How does a binder grip a helical surface where small hydrophobic side chains lie right beside charged ones? Burying the first kind is usually rewarding, while burying the second means stripping away water. That is the problem posed by our target, a nuclear transport factor 2 family protein from Nocardioides.

Here is the target: MDPHAPGPRSEAVLRRYAAALDARDWHDLAGCLAPDFTSLLVHTGERFDALGHVALTRDYPGAWRVTLEDVVTDGVRAAGRARVTDGASTFHVALFATVGGDALVELVEVWTESEQPPPDRST

And here is our starting binder, a nanobody: QVQLVESGGGLVQSGDSLRLSCTASGRISNLLRVGWYRQAPGKRRELVADIGYFGGTKYADSVKGRFTISRDNTKDTVYLQMNSLKPEDTAVYYCNAFAVTDVSDYWGKGTQVTVSS

Every structure and binding outcome we discuss is a computer prediction, with no experiment behind it. Residues are numbered sequentially along each chain, without an antibody numbering scheme.

At the outset, the binder's CDR1 and CDR2 loops cover the target helix carrying Leu51, Val54, Ala55 and Arg58, while CDR3 also reaches target His27, Ala30 and Gly31. Each design is built on, and compared with, the best so far, which we call the incumbent.

We begin with Phe54→Tyr in CDR2, where the phenylalanine rests on target Ala55 and Leu56. The design ranks about level, so the incumbent stays. Tyrosine keeps both contacts and hydrogen-bonds to the backbone of target Gly52, while its own backbone bonds to target Asp59. These bonds may only repay the cost of displacing water.

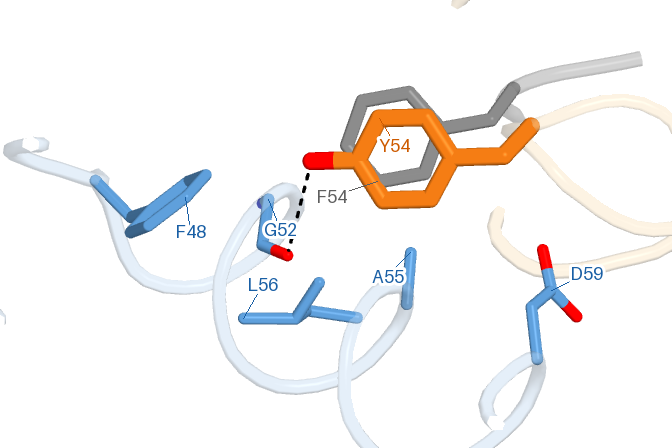
Phe54→Tyr, with the old side chain in gray, the new in orange, and target Phe48, Gly52, Ala55, Leu56 and Asp59 in blue. Here and below, any dashes link polar atoms that lie close in one sampled model; the text follows the consensus of the predictions, so the two can differ.

Next is Gly52→Asn, at a binder glycine that just grazes target Arg58. This is computed to be strongly unfavorable. No reliable binding arrangement emerges, perhaps because the loop has no room for a side chain here.

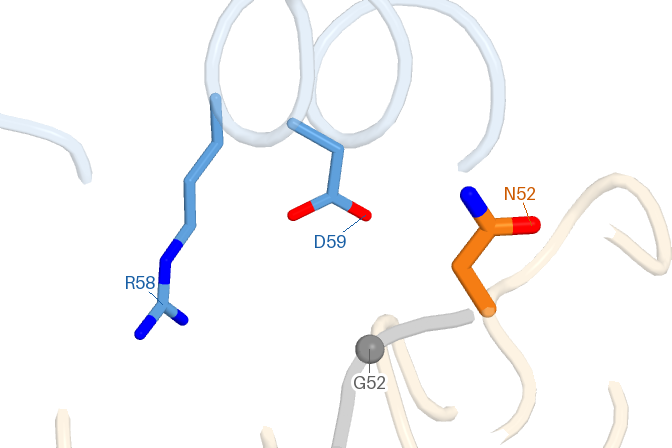
Binder Gly52→Asn beside target Arg58 and Asp59.

Now take Phe54→Gln with Phe98→Met. The first ring lies on target Ala55 and Leu56, and the second, in CDR3, on target His27 and Ala30. The pair ranks far lower, and the binder cannot be placed with confidence. Lost aromatic packing is a plausible cause, though we cannot divide the blame.

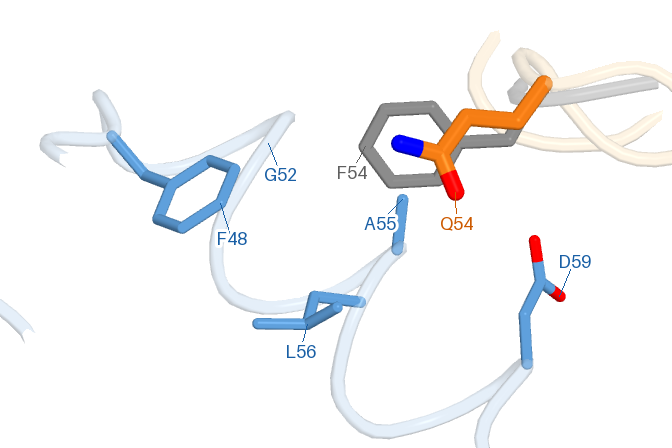
Phe54→Gln, laid onto the incumbent's pose, near target Ala55 and Leu56.

In CDR1 we have Leu31→Ile and Leu32→Ser. Binder Leu31 only brushes target Leu51, whereas Leu32 nestles among target Leu51, Val54, Ala55 and Arg58. The design is far inferior by the score, and its docking is uncertain. Serine is probably too small and polar for that patch, although the isoleucine may contribute.

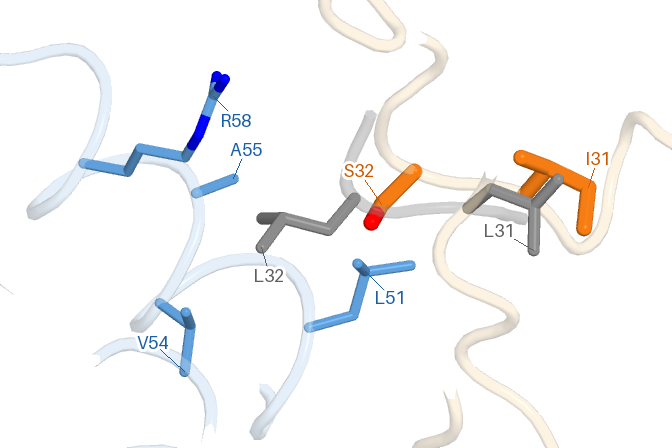
Leu31→Ile and Leu32→Ser, overlaid on the incumbent's pose, with target Leu51, Val54, Ala55 and Arg58.

One position along comes Arg33→Ala. This binder arginine lies against target Arg58. The substitution is expected to help greatly, and it gives us a new incumbent. Alanine scarcely reaches that arginine, so the likely gain is relief from repulsion between two positive charges. Notice that giving up a contact can improve a design.

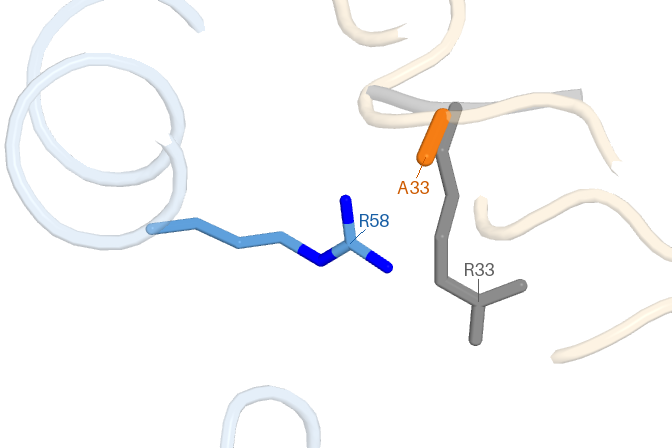
Arg33→Ala beside target Arg58.

With Ala33 in the binder, consider Leu32→Val and Tyr53→His. Both old residues touch target Leu51 and Ala55, and the leucine also meets target Val54 and Arg58. This design ranks higher, and both substitutions carry forward. The smaller residues keep those contacts except the one to Arg58. Binder Phe98 now reaches target Val54 and Arg58, while CDR3 gives up some packing on target His27 and Ala30. The loops may settle better this way, but neither substitution can claim the credit alone.

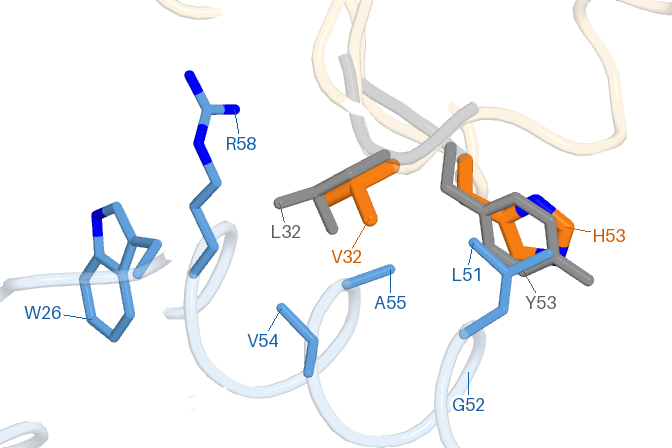
Leu32→Val and Tyr53→His with target Leu51, Val54, Ala55 and Arg58.

Over in CDR3, Val103→Leu changes a residue whose backbone hydrogen-bonds to target His27. The result is inferior by the score. Leucine packs on target Ala30 and Gly31, but the backbone bonds from binder positions 102 and 103 to His27 both disappear. The longer side chain may push the loop out of register.

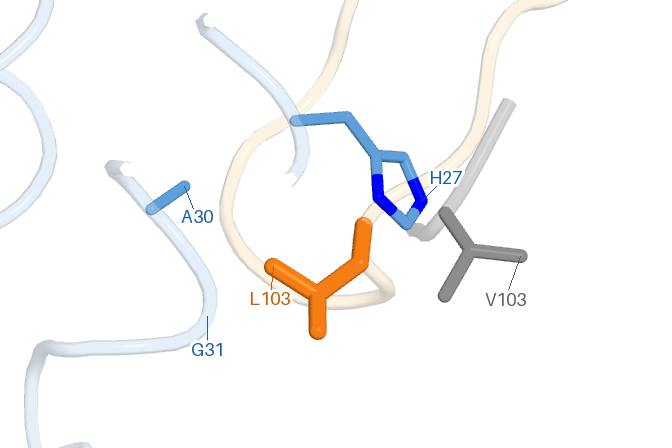
Val103→Leu with target His27, Ala30 and Gly31.

The next design combines Val32→Asn, Asp50→Lys and Phe98→Ile. The valine covers target Leu51, Val54 and Ala55, the aspartate forms a salt bridge with target Arg58, and the phenylalanine touches target Trp26, His27, Val54 and Arg58. Together they are expected to hurt badly, and no dependable complex is predicted. Turning a salt bridge into a repulsion is an obvious suspect, but so is the loss of hydrophobic packing.

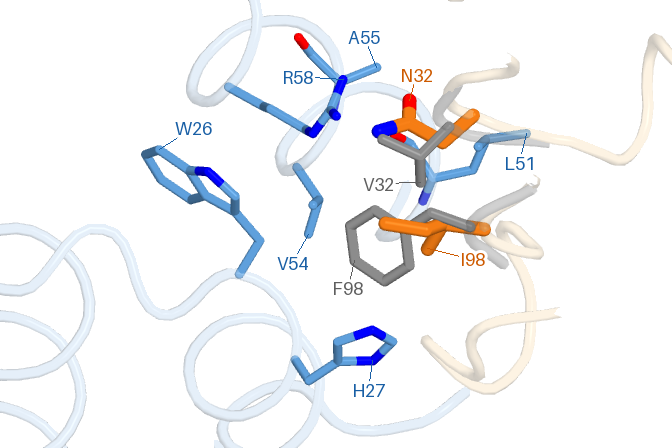
Val32→Asn and Phe98→Ile, laid onto the incumbent's pose, with target Trp26, His27, Leu51, Val54 and Arg58.

What about Phe54→Pro? In this incumbent, the ring contacts target Phe48, Gly52, Ala55 and Leu56. The design ranks far lower, with no trustworthy placement on the target. Proline presumably cannot cover the same surface, and it may also distort the loop.

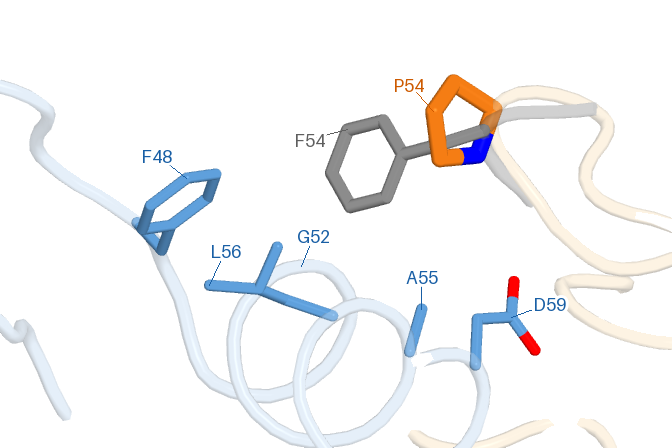
Phe54→Pro, overlaid on the incumbent's pose, with target Phe48, Gly52, Ala55 and Leu56.

Now we pair Val32→Leu with Asp102→Glu. The valine sits on target Leu51, Val54 and Ala55, and the aspartate's backbone bonds to target His27. The pair is computed to be roughly neutral, and the incumbent stands. Leucine regains target Arg58, while glutamate finds no lasting contact, so a gain and a loss may cancel.

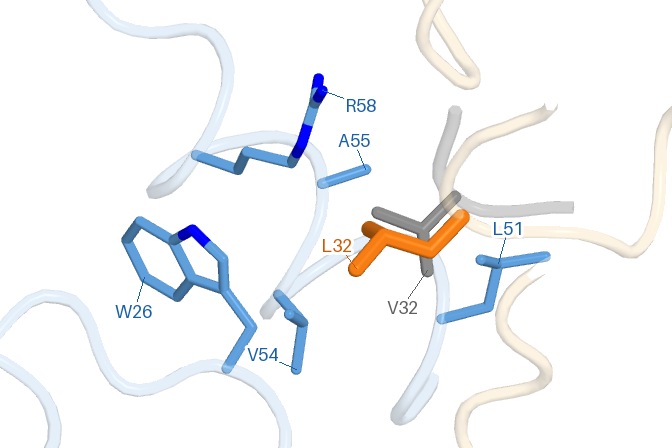
Val32→Leu among target Trp26, Leu51, Val54, Ala55 and Arg58.

Val32→Leu appears again, now with Phe54→Tyr and Gly56→Pro. The valine covers the same patch, the phenylalanine touches target Phe48, Gly52, Ala55 and Leu56, and the binder glycine has no stable partner. This combination is computed to be favorable and becomes the incumbent. Leucine adds target Trp26 and Arg58, and tyrosine bonds to the backbone of target Gly52. Target Asp59 now packs against binder Tyr54 and Pro56 and hydrogen-bonds with the backbones of binder His53 and Tyr54. Proline may steady the loop around that aspartate, but it is never tested alone.

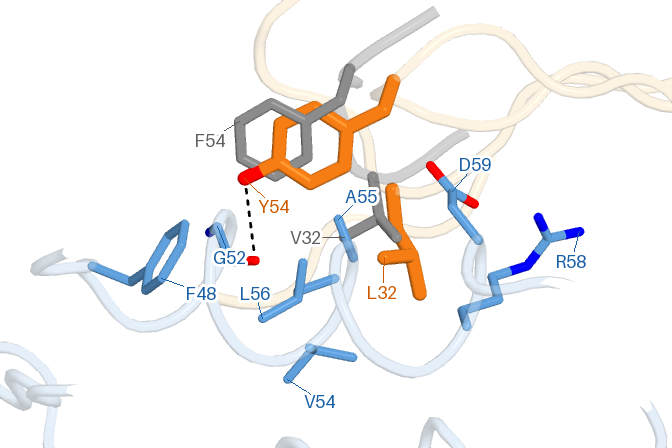
Phe54→Tyr and Val32→Leu with target Gly52, Val54, Ala55, Arg58 and Asp59.

From there we try Phe98→Tyr and Val100→Leu. The ring lies on target Trp26, His27 and Ala30, and the valine on target Ala50, Leu51 and Val54. The design ranks lower. Tyrosine trades target Ala30 for Arg58, and the new leucine picks up Ala30. Binder Leu32 loses target Trp26 and Arg58, and a backbone bond to target His27 moves from binder Val103 to Ala99. The added bulk seems to displace its neighbors.

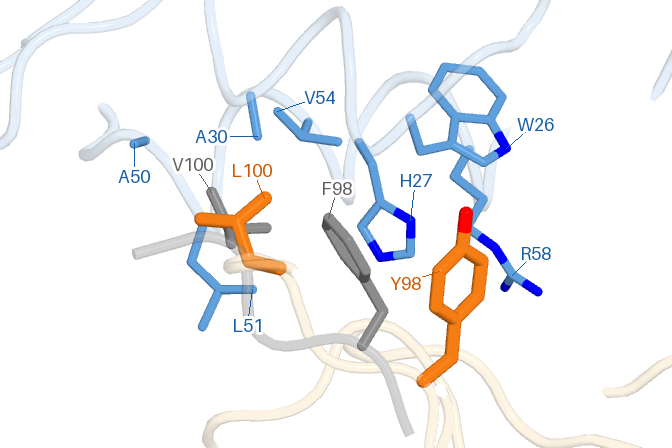
Phe98→Tyr and Val100→Leu with target Trp26, His27, Ala30, Leu51 and Arg58.

Leu32→Phe changes the residue touching target Trp26, Leu51, Val54, Ala55 and Arg58. By the score, this is far inferior. The ring touches the very same residues, so the contacts do not explain the drop. Perhaps a large, flat side chain fits poorly where branched ones sit comfortably.

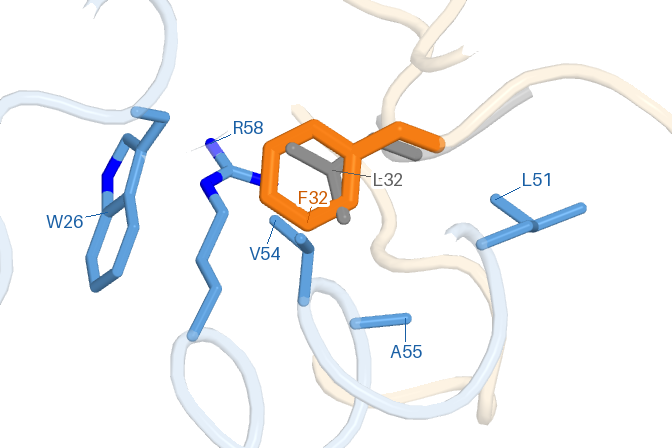
Leu32→Phe among target Trp26, Leu51, Val54, Ala55 and Arg58.

Next, Tyr54→Lys accompanies Val100→Leu. The tyrosine engages target Gly52, Ala55, Leu56 and Asp59, and the valine target Ala50, Leu51 and Val54. These substitutions are expected to hurt considerably. Lysine retains only the backbone bond to Asp59. Leucine again adds target Ala30, while binder Val103 loses its bond to target His27. Losing the ring's packing probably matters, though the leucine may share responsibility.

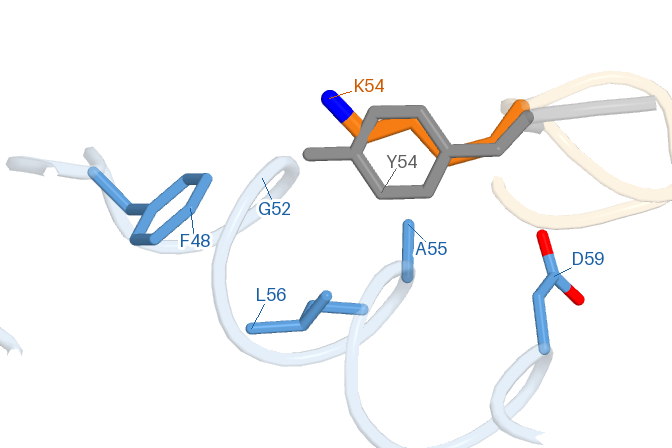
Tyr54→Lys with target Gly52, Ala55, Leu56 and Asp59.

Back in CDR1, Asn30→Asp alters a residue in glancing contact with target Leu51. The ranking is essentially unchanged, and we keep the asparagine. Aspartate makes the same faint contact, suggesting that this position is too peripheral for the charge to matter much.

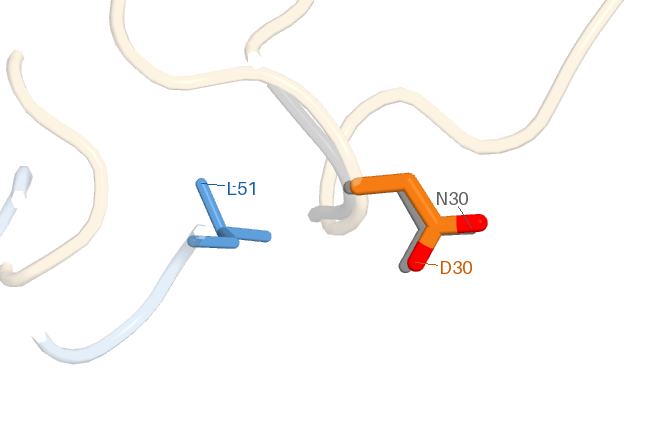
Asn30→Asp near target Leu51.

Consider now Tyr54→Leu with Phe98→Met. The tyrosine packs on target Ala55, Leu56 and Asp59 and bonds to target Gly52, while the phenylalanine meets target Trp26, His27 and Ala30. The design is computed to be highly unfavorable. Leucine keeps the packing partners but lacks the Gly52 bond, and methionine loses Ala30. Hydrophobicity alone appears not to replace a ring in at least one of these places.

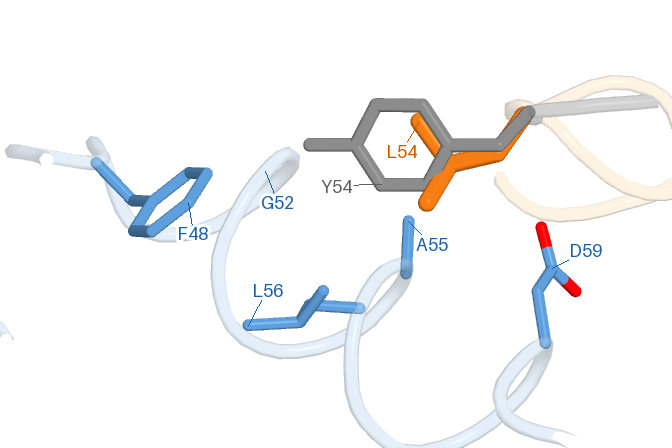
Tyr54→Leu with target Gly52, Ala55, Leu56 and Asp59.

In CDR2, Asp50→Gln comes with Gly52→His. The aspartate pairs with target Arg58, and the binder glycine skims target Arg58 and Asp59. This ranks far lower, leaving the binding geometry unresolved. Glutamine has no charge to offer the arginine, and histidine may crowd the spot where asparagine also fares badly. Either could be enough.

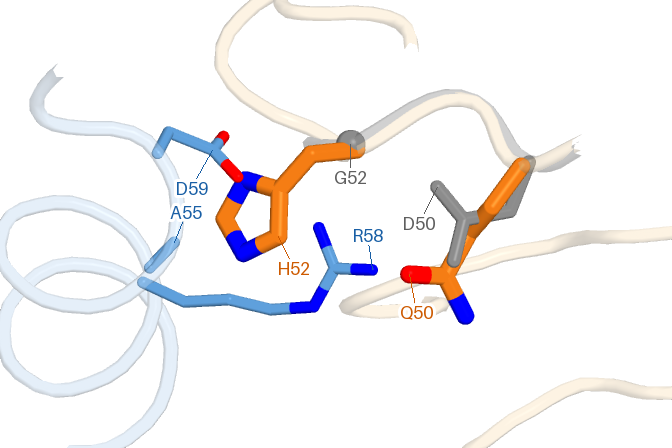
Binder Asp50→Gln and Gly52→His, laid onto the incumbent's pose, with target Ala55, Arg58 and Asp59.

Then take Asn30→Tyr with Leu32→Phe. The asparagine hardly reaches target Leu51, while the leucine contacts target Trp26, Leu51, Val54, Ala55 and Arg58. The pair is greatly inferior by the score. Tyrosine stays at the margin, and phenylalanine loses Val54. Since Leu32→Phe causes a large drop by itself, it probably accounts for this one.

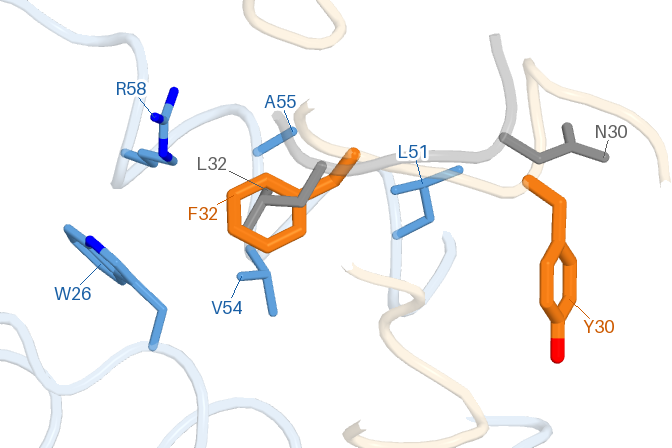
Asn30→Tyr and Leu32→Phe with target Trp26, Leu51, Val54, Ala55 and Arg58.

The best design overall therefore carries Arg33→Ala, Tyr53→His, Phe54→Tyr and Gly56→Pro, with binder position 32 back at leucine. It ranks far higher than the start, and its interface is predicted with confidence.

Its sequence is: QVQLVESGGGLVQSGDSLRLSCTASGRISNLLAVGWYRQAPGKRRELVADIGHYGPTKYADSVKGRFTISRDNTKDTVYLQMNSLKPEDTAVYYCNAFAVTDVSDYWGKGTQVTVSS

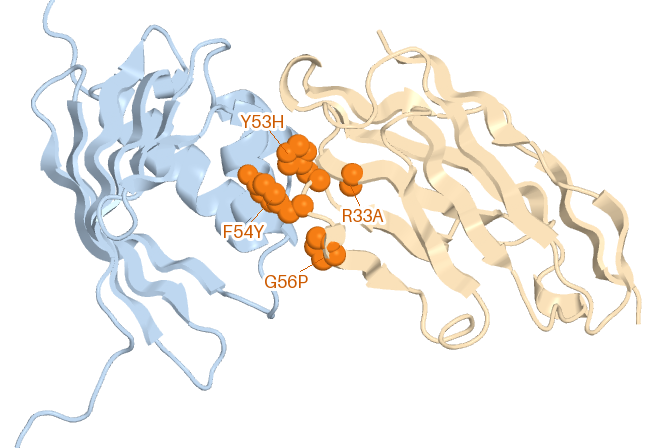
The whole final complex, with the target in pale blue, the binder in pale orange, and side chains that differ from the start as orange spheres.

So what does this target want? Around target Arg58, the predictions favor a small, neutral residue at binder position 33, the clearest single gain, along with the salt bridge from binder Asp50 and a glycine at binder position 52. On the patch formed by target Leu51, Val54 and Ala55, they favor leucine or valine at binder position 32. They prefer an aromatic ring at binder position 54, and the best design sets tyrosine there alongside His53 and Pro56, all three engaging target Asp59. In CDR3, they favor keeping Phe98, the compact Val100 and Val103, and a backbone hydrogen bond to target His27.

The binder residues to avoid, on the evidence of single substitutions, are arginine at 33, phenylalanine at 32, asparagine at 52, proline at 54 and leucine at 103. Combined substitutions also argue, less directly, against polar residues at 32, loss of the acid at 50, extra bulk at 100, and nonaromatic residues at 54 or 98.